Target, the uncharacterized Escherichia coli protein YecH: MDSIHGHEVLNMMIESGEQYTHASLEAAIKARFGEQARFHTCSAEGMTAGELVAFLAAKGKFIPSKDGFSTDQSKICRH

Starting binder, a 121-residue nanobody: QVQLQESGGGLVQPGGSLRLSCAASGFTFSDYYMYWVRQAPEKGLEWVSVIFLSGDRAYYADSVKGRFTVSRDNAKNTLYLQMNSLKPEDAAQYYCAKLNPRTGTIDLGVRGQGTQVTVSS

Structure prediction before any mutation:
């Protein structure tokens, strides 16, 4: 089972244009990448979808609004 | 009702240590990723650490990695932060928090009153 980089989740959010909650984003990740998928970033490995969402929130990758949260290109990795 | 209460702060010298505690009630603690954040005067909230559900994995901001250790005791509904080798830049109000599931941000989630850490030079 291949590990999926967290920026692919950020790209998915940008492409959809949707606003998410933690639960709806986790569900969308599982629908797109599989319920058993694992995720990584430069500094974290072996995460489930829910763990990835929690990690990305900690890293400030989400932009809140009254309807949920989104992201944009400025949040995607800069090395 | 969801409540978080931080304790264990105080005044220490540079190089000193403190252990913070966070008592949680009103929710199923083991179902939530838990966070430590801090706020220095005239600054926004700074993420310090996240700990995963079982406590088996945790991640840290670069500024504290190697010096701070987060842990949790799910049987006691308590989150801990062991802070070693404290620096003046660590002085802040420290909060434990859980994620606001609607906004995906820590600063809009539930957090307590905080506990003050002061590092005197």
């Amino acid at each position: 089972m291949d590990s999926i980089h967290g920026h692919e989740v950020l790209n998915m959010m940008i492409e959809s244009g949707e606003q998410y909650t933690h639960a709806s984003l986790e569900a969308a990740i599982k629908a797109r990448f599989g319920e058993q998928a694992r995720f990584h970033t430069c500094s974290a490995e072996g995460m489930t979808a829910g763990e990835l969402v929690a990690f990305l929130a900690a890293k400030g990758k989400f932009i809140p609004s009254k309807d949920g949260f989104s992201t944009d290109q400025s949040k995607i990795c800069r090395h | 009702q969801v409540q978080l209460q931080e304790s264990g702060g105080g005044l220490v010298q540079p190089g000193g240590s403190l252990r913070l505690s966070c008592a949680a009630s009103g929710f199923t603690f083991s179902d939530y990723y838990m966070y430590w954040v801090r706020q220095a005067p005239e600054k926004g909230l700074e993420w310090v650490s996240v700990i995963f559900l079982s406590g088996d994995r945790a991640y840290y901001a670069d500024s504290v990695k190697g010096r701070f250790t987060v842990s949790r005791d799910n049987a006691k509904n308590t989150l801990y932060l062991q802070m070693n080798s404290l620096k003046p830049e660590d002085a802040a109000q420290y909060y434990c928090a859980k994620l606001n599931p609607r906004t995906g941000t820590i600063d809009l989630g539930v957090r307590g009153q905080g506990t003050q850490v002061t590092v005197s030079s």

The site centres on the target's helical residues H22, E51, A54, F55 and A58, flanked by a strand (A44 to M47) and a loop (around P64 to K66). The binder's CDR1 loop meets the helices, CDR2 meets E51 and the strand, and CDR3 reaches H22, A58 and the target loop. Numbering is sequential along each chain and follows no antibody scheme.

All structures here, and all verdicts on whether binding rises, falls or holds, are computed rather than measured. Each mutant carries a substitution in the binder and is compared with its parent, the best design so far.

Problem: Is F52Y, in CDR2, predicted to be favourable for binding?

Solution: No, it is predicted to be very unfavourable. Binder F52 rests against target M47 and E51, whereas the mutant cannot be placed reliably. The added hydroxyl may be hard to accommodate, but there are no dependable contacts to confirm this.

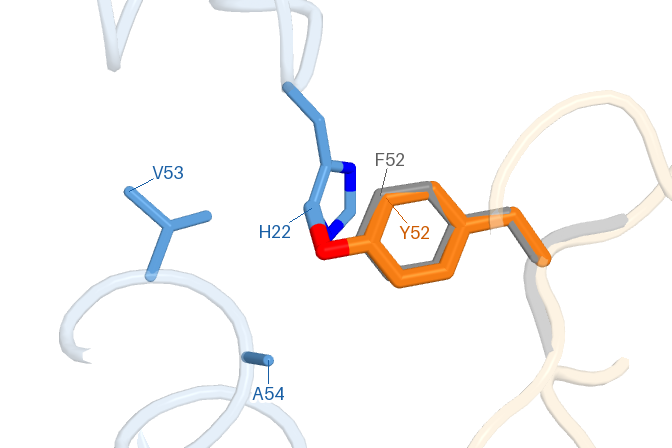
F52Y near target H22, V53 and A54, with the old binder laid onto the new pose, the old side chain gray, the new one orange and target residues blue. The close-ups each come from a single predicted structure, whose polar contacts are dashed; only those that persist from model to model count as bonds in the text.

Problem: Does G104E, in CDR3, leave predicted affinity intact?

Solution: No, predicted affinity drops. Binder G104 grazes target A57, F62 and F69, and with glutamate no convincing arrangement emerges. A charged side chain probably suits this nonpolar spot poorly.

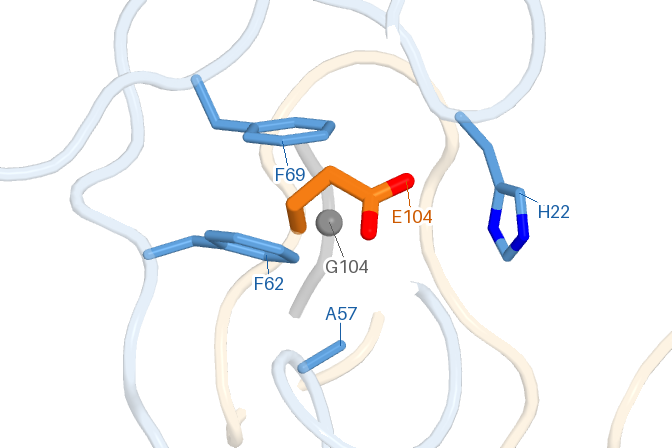
G104E with target H22, A57, F62 and F69.

Problem: Is the CDR3 mutant P101L expected to hold the target as well as its parent?

Solution: Yes, about as well in the model, and the parent stays. Leucine keeps the backbone hydrogen bond to target H22 and adds packing there, while binder R102 loses its bond to the backbone of target K66. Gain and loss may cancel.

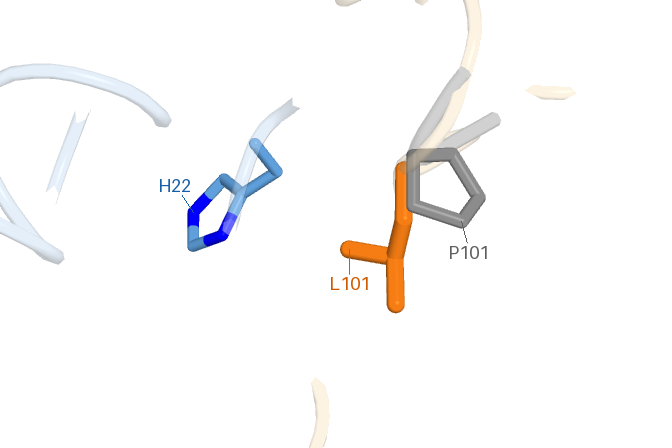
P101L beside target H22.

Problem: How does F52M, in CDR2, compare with the parent?

Solution: It outperforms the parent in predicted affinity and is carried forward. Methionine keeps the contact with target E51 and gives up that with M47. A flexible chain may fit here more easily than a rigid ring.

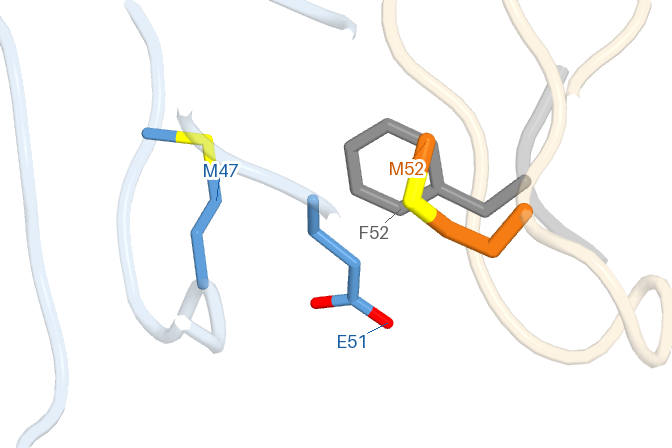
F52M with target M47 and E51.

Problem: Is Y59W, in CDR2, a favourable substitution?

Solution: No, it is computed to be unfavourable. Tryptophan still lies against target A44, M47 and F55 and reaches E51, but the tyrosine's hydrogen bond to the E45 backbone is gone. Despite gains elsewhere, binder Y33 loses its hold on target G50 and E51, suggesting that the larger ring shifts the interface.

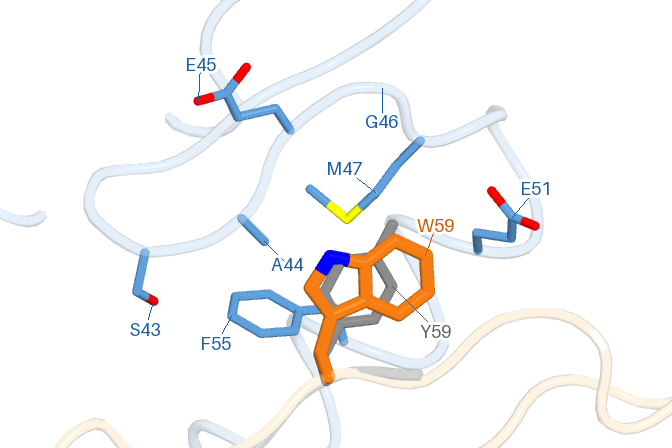
Y59W with target A44, E45, M47, E51 and F55.

Problem: Does Y59F preserve the modelled affinity?

Solution: No, modelled affinity falls. Phenylalanine retains the packing against target A44, M47 and F55 but has no hydroxyl to bond with the E45 backbone. Binder Y33 again parts from target G50 and E51. The ring alone seems insufficient.

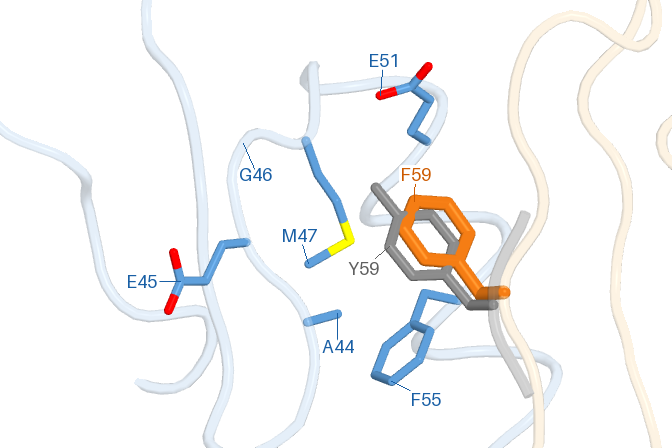
Y59F with target A44, E45, M47 and F55.

Problem: With T103Q in CDR3, is the binder predicted to hold on as well as before?

Solution: Yes, its predicted hold is much the same, and the parent is retained. Threonine sits against target P64, while glutamine only brushes P64 and F69. New contacts, including binder L108 with target P64, may compensate.

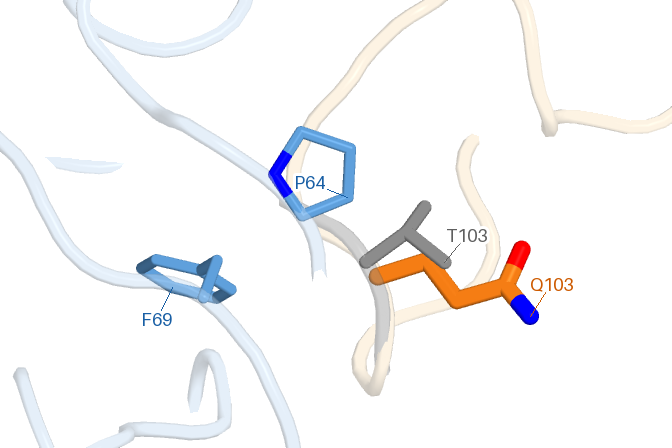
T103Q with target P64 and F69.

Problem: How does the CDR3 mutant R102M measure up to the parent?

Solution: It probably falls short in predicted affinity. Arginine's hydrogen bond to the backbone of target K66 gives way to methionine contact with target T21, and binder Y33 loses target G50 and E51. Methionine's side chain cannot donate a hydrogen bond, which may matter beside this loop.

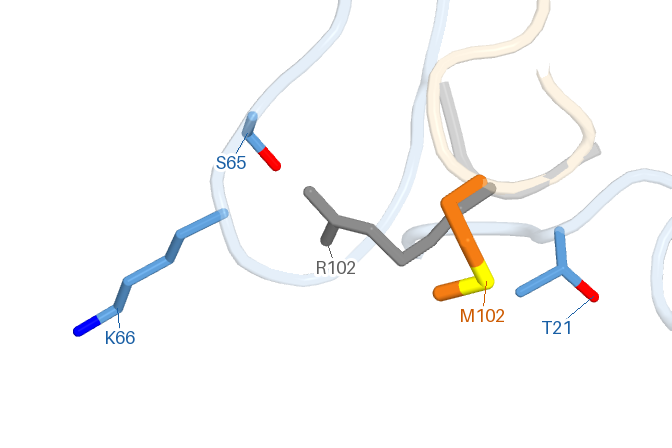
R102M with target T21, S65 and K66.

Problem: Do the predictions favour M52N, in CDR2?

Solution: Yes, predicted binding improves, and this mutant becomes the parent. Methionine only leans on target E51, whereas asparagine also forms a hydrogen bond with it. Binder Y59 switches its hydrogen bond from the target's E45 backbone to E51, and binder R57 and W47 gain packing against target E51 and F55 respectively. A small amide plausibly helps organize polar partners around the glutamate.

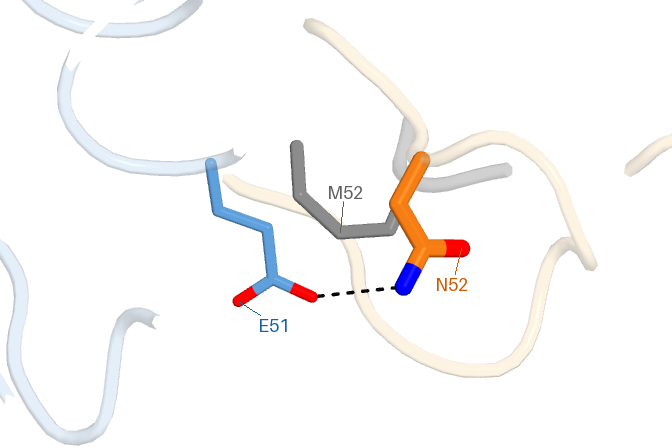
M52N beside target E51.

Problem: Is computed affinity intact after R102L, in CDR3?

Solution: No, computed affinity declines. In this parent, the arginine bonds to the backbone of target S65, while leucine merely skims target Y20, T21, G68 and F69. Binder Y59 also loses packing against target A44 and F55. As with methionine, the missing side-chain donor is a likely cause.

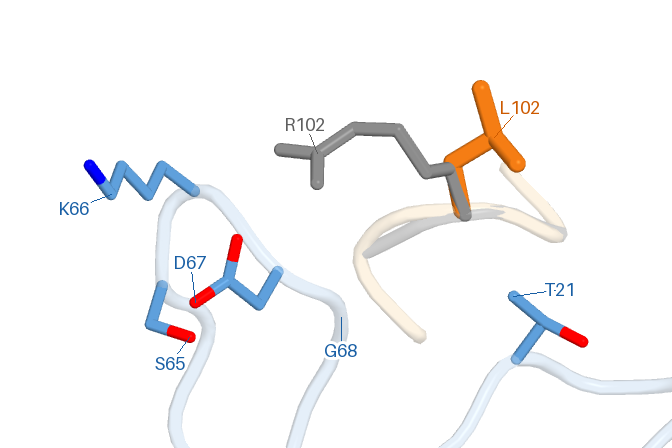
R102L with target T21, S65, K66 and G68.

Problem: Is T105Y, in CDR3, expected to maintain the binder's grip?

Solution: No, the expected grip is far weaker. Threonine lightly touches target A57 and P64. Tyrosine presses against P64, but binder T103 loses its own contact there, and binder N52 loses packing against target E51. The ring may make its contact by displacing others.

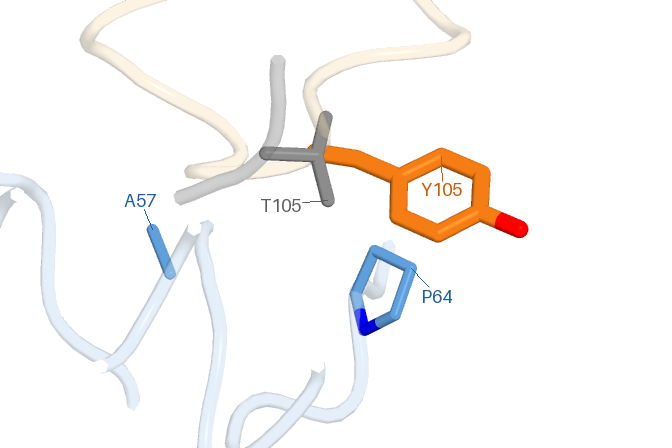
T105Y with target A57 and P64.

Problem: Where does T105W stand relative to the parent?

Solution: It falls far short in predicted affinity. Threonine's light contact with target A57 and P64 gives way to a complex that cannot be modelled with confidence. Together with the tyrosine result, this suggests little room at binder position 105.

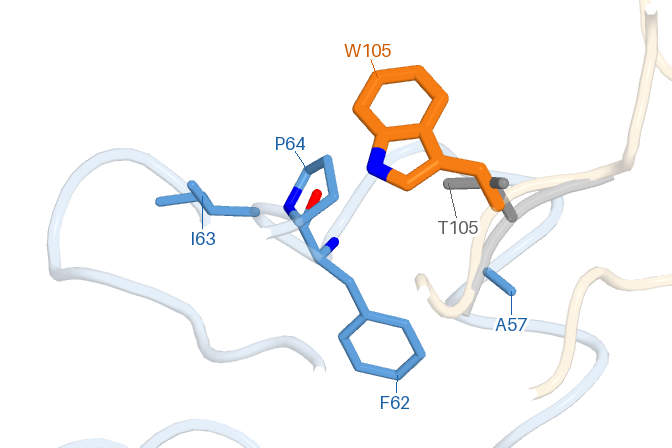
T105W with target A57, F62, I63 and P64.

Problem: Does Y59Q, in CDR2, help predicted binding?

Solution: No, it is predicted to be unfavourable. Glutamine contacts target A44, M47 and F55 and bonds to the E45 backbone, but lacks tyrosine's packing and hydrogen bond with E51. Binder I106 also loses target A58. Given the tryptophan and phenylalanine results, this position appears to need tyrosine's ring and hydroxyl together.

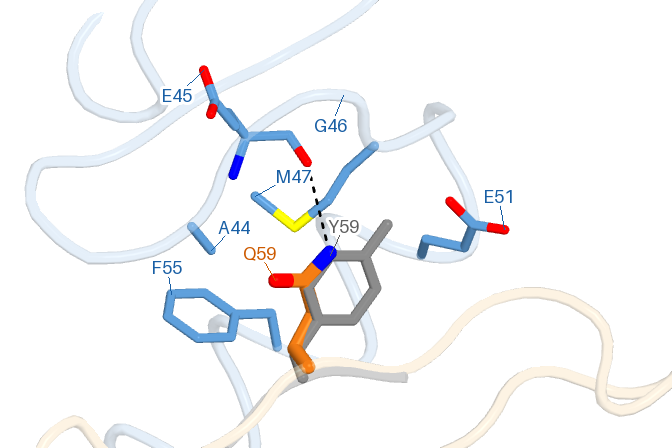
Y59Q with target A44, E45, M47, E51 and F55.

Problem: Does T103Y, in CDR3, leave expected affinity intact?

Solution: Yes, expected affinity is about the same, so the parent stays. Tyrosine keeps threonine's contact with target P64 and extends to S65, while binder L99 trades target H22 for A57. The extra contact brings no evident benefit.

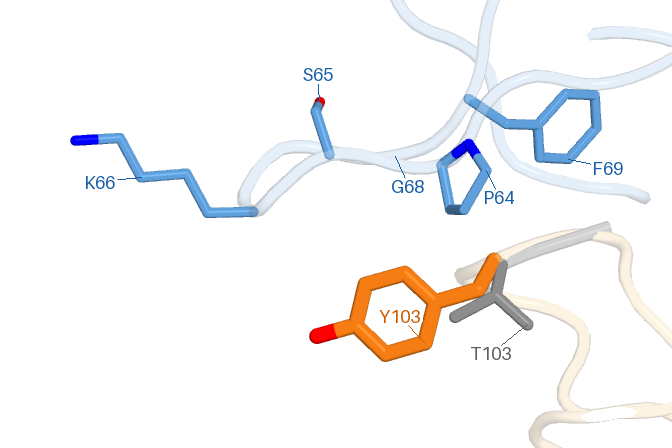
T103Y with target P64, S65, K66 and F69.

Problem: In the present parent, is P101L predicted to hold the target as well as before?

Solution: Yes, it is predicted to hold even better, and it becomes the parent. Leucine again preserves the backbone hydrogen bond with target H22 and adds packing against that residue, this time with no loss elsewhere. That may explain why a substitution that is neutral alongside binder F52 helps alongside N52.

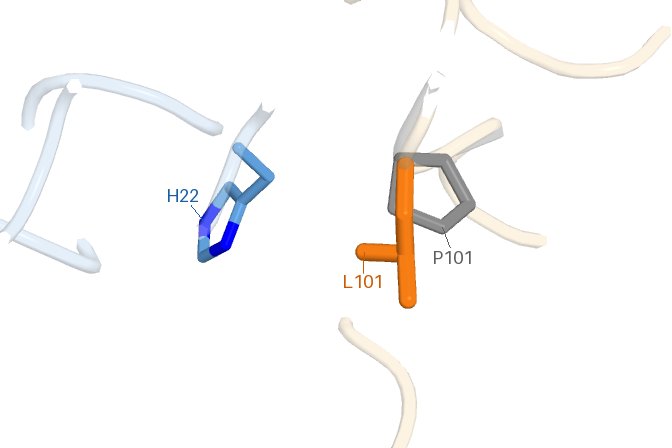
P101L with target H22.

Problem: How does T103W, in CDR3, compare with this parent?

Solution: It falls short in modelled affinity. Tryptophan keeps the contact with target P64 and adds a hydrogen bond to the S65 backbone, but binder N52 and Y59 lose packing against target E51 and F55 respectively. The local gain seems to come at CDR2's expense.

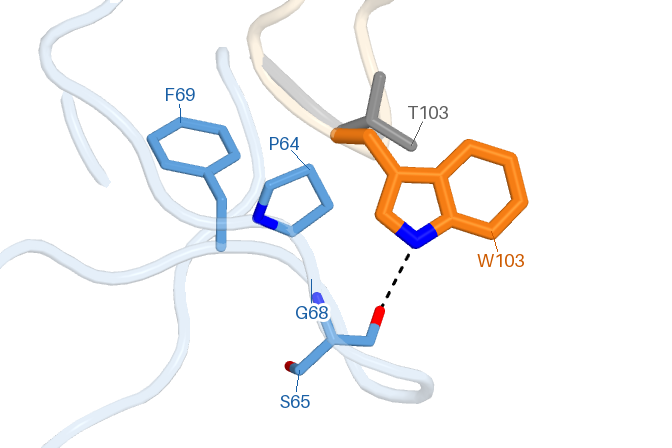
T103W with target P64, S65, G68 and F69.

Problem: Is T103E favourable for computed binding?

Solution: No, computed binding weakens. Glutamate lies against target P64 as threonine does, yet the same CDR2 packing is lost as with tryptophan. The local contacts do not explain why.

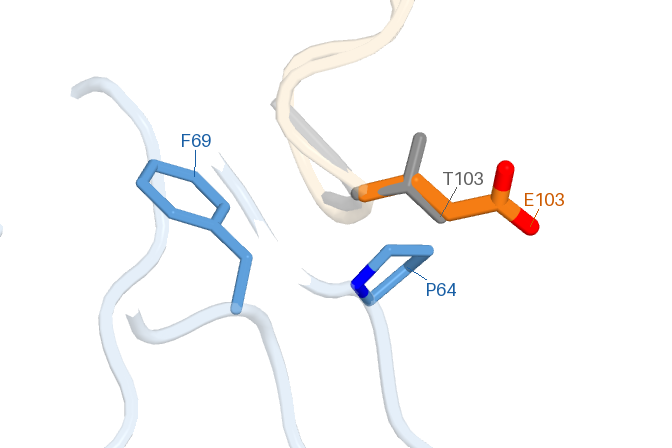
T103E with target P64 and F69.

Problem: Does Y35V, in CDR1, preserve predicted affinity?

Solution: No, predicted affinity drops sharply. Tyrosine bonds to the backbone of target A54 and covers A54 and A58, while valine scarcely reaches A58. Binder Y33 also loses target G50 and E51. Valine, short and without a hydroxyl, presumably cannot anchor CDR1 to this helix.

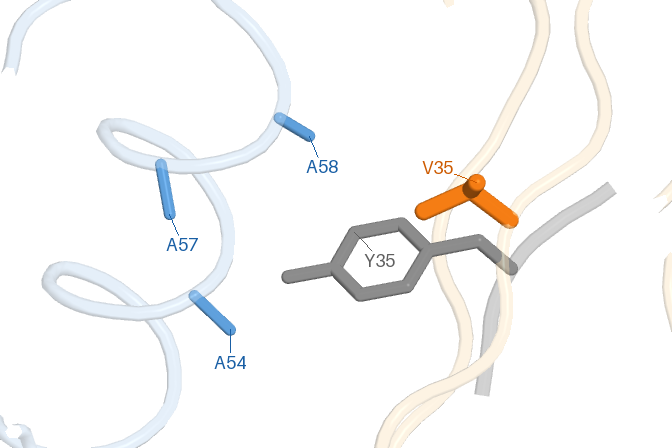
Y35V with target A54, A57 and A58.

Problem: Is the CDR3 mutant L101R expected to hold on as well as its parent?

Solution: No, it is expected to hold less well. Like leucine, arginine makes the backbone hydrogen bond and packs against target H22, so the contacts leave the result unexplained. Placing a charge here may carry a cost.

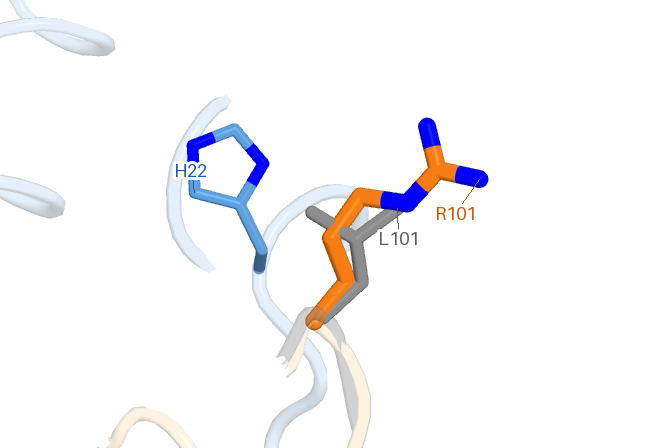
L101R beside target H22.

The best design carries F52N, reached through methionine, and P101L. It is predicted to bind far better than the starting nanobody, and its interface is modelled with confidence.

Final sequence: QVQLQESGGGLVQPGGSLRLSCAASGFTFSDYYMYWVRQAPEKGLEWVSVINLSGDRAYYADSVKGRFTVSRDNAKNTLYLQMNSLKPEDAAQYYCAKLNLRTGTIDLGVRGQGTQVTVSS

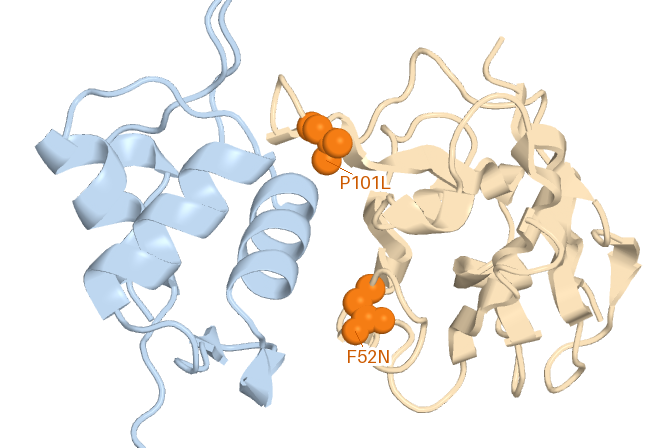
The whole final complex, with the target pale blue, the binder pale orange and the changed side chains, N52 and L101, as orange spheres.

The predictions favour a binder that surrounds target E51 with polar partners: a small hydrogen-bonding amide at binder position 52, tyrosine at 59 and the salt bridge from R57. Along the target helix, they favour binder Y35, which offers both reach and a hydroxyl. Binder Y33, W47 and I106 also line that helix, although they and R57 are untested by substitution. In CDR3, the preference is for leucine at 101 against target H22, arginine at 102 to bond with the target loop's backbone, and the small G104 and T105. Binder position 103 accepts threonine, glutamine or tyrosine in the parents tried.

The substitutions the predictions disfavour are aromatic rings at binder positions 52 and 105, glutamate at 103 or 104, tryptophan at 103, arginine at 101, nonpolar replacements at 102, and every replacement tried for Y35 or Y59. Against this target, an added contact tends to be worth having when the network around E51 stays in place.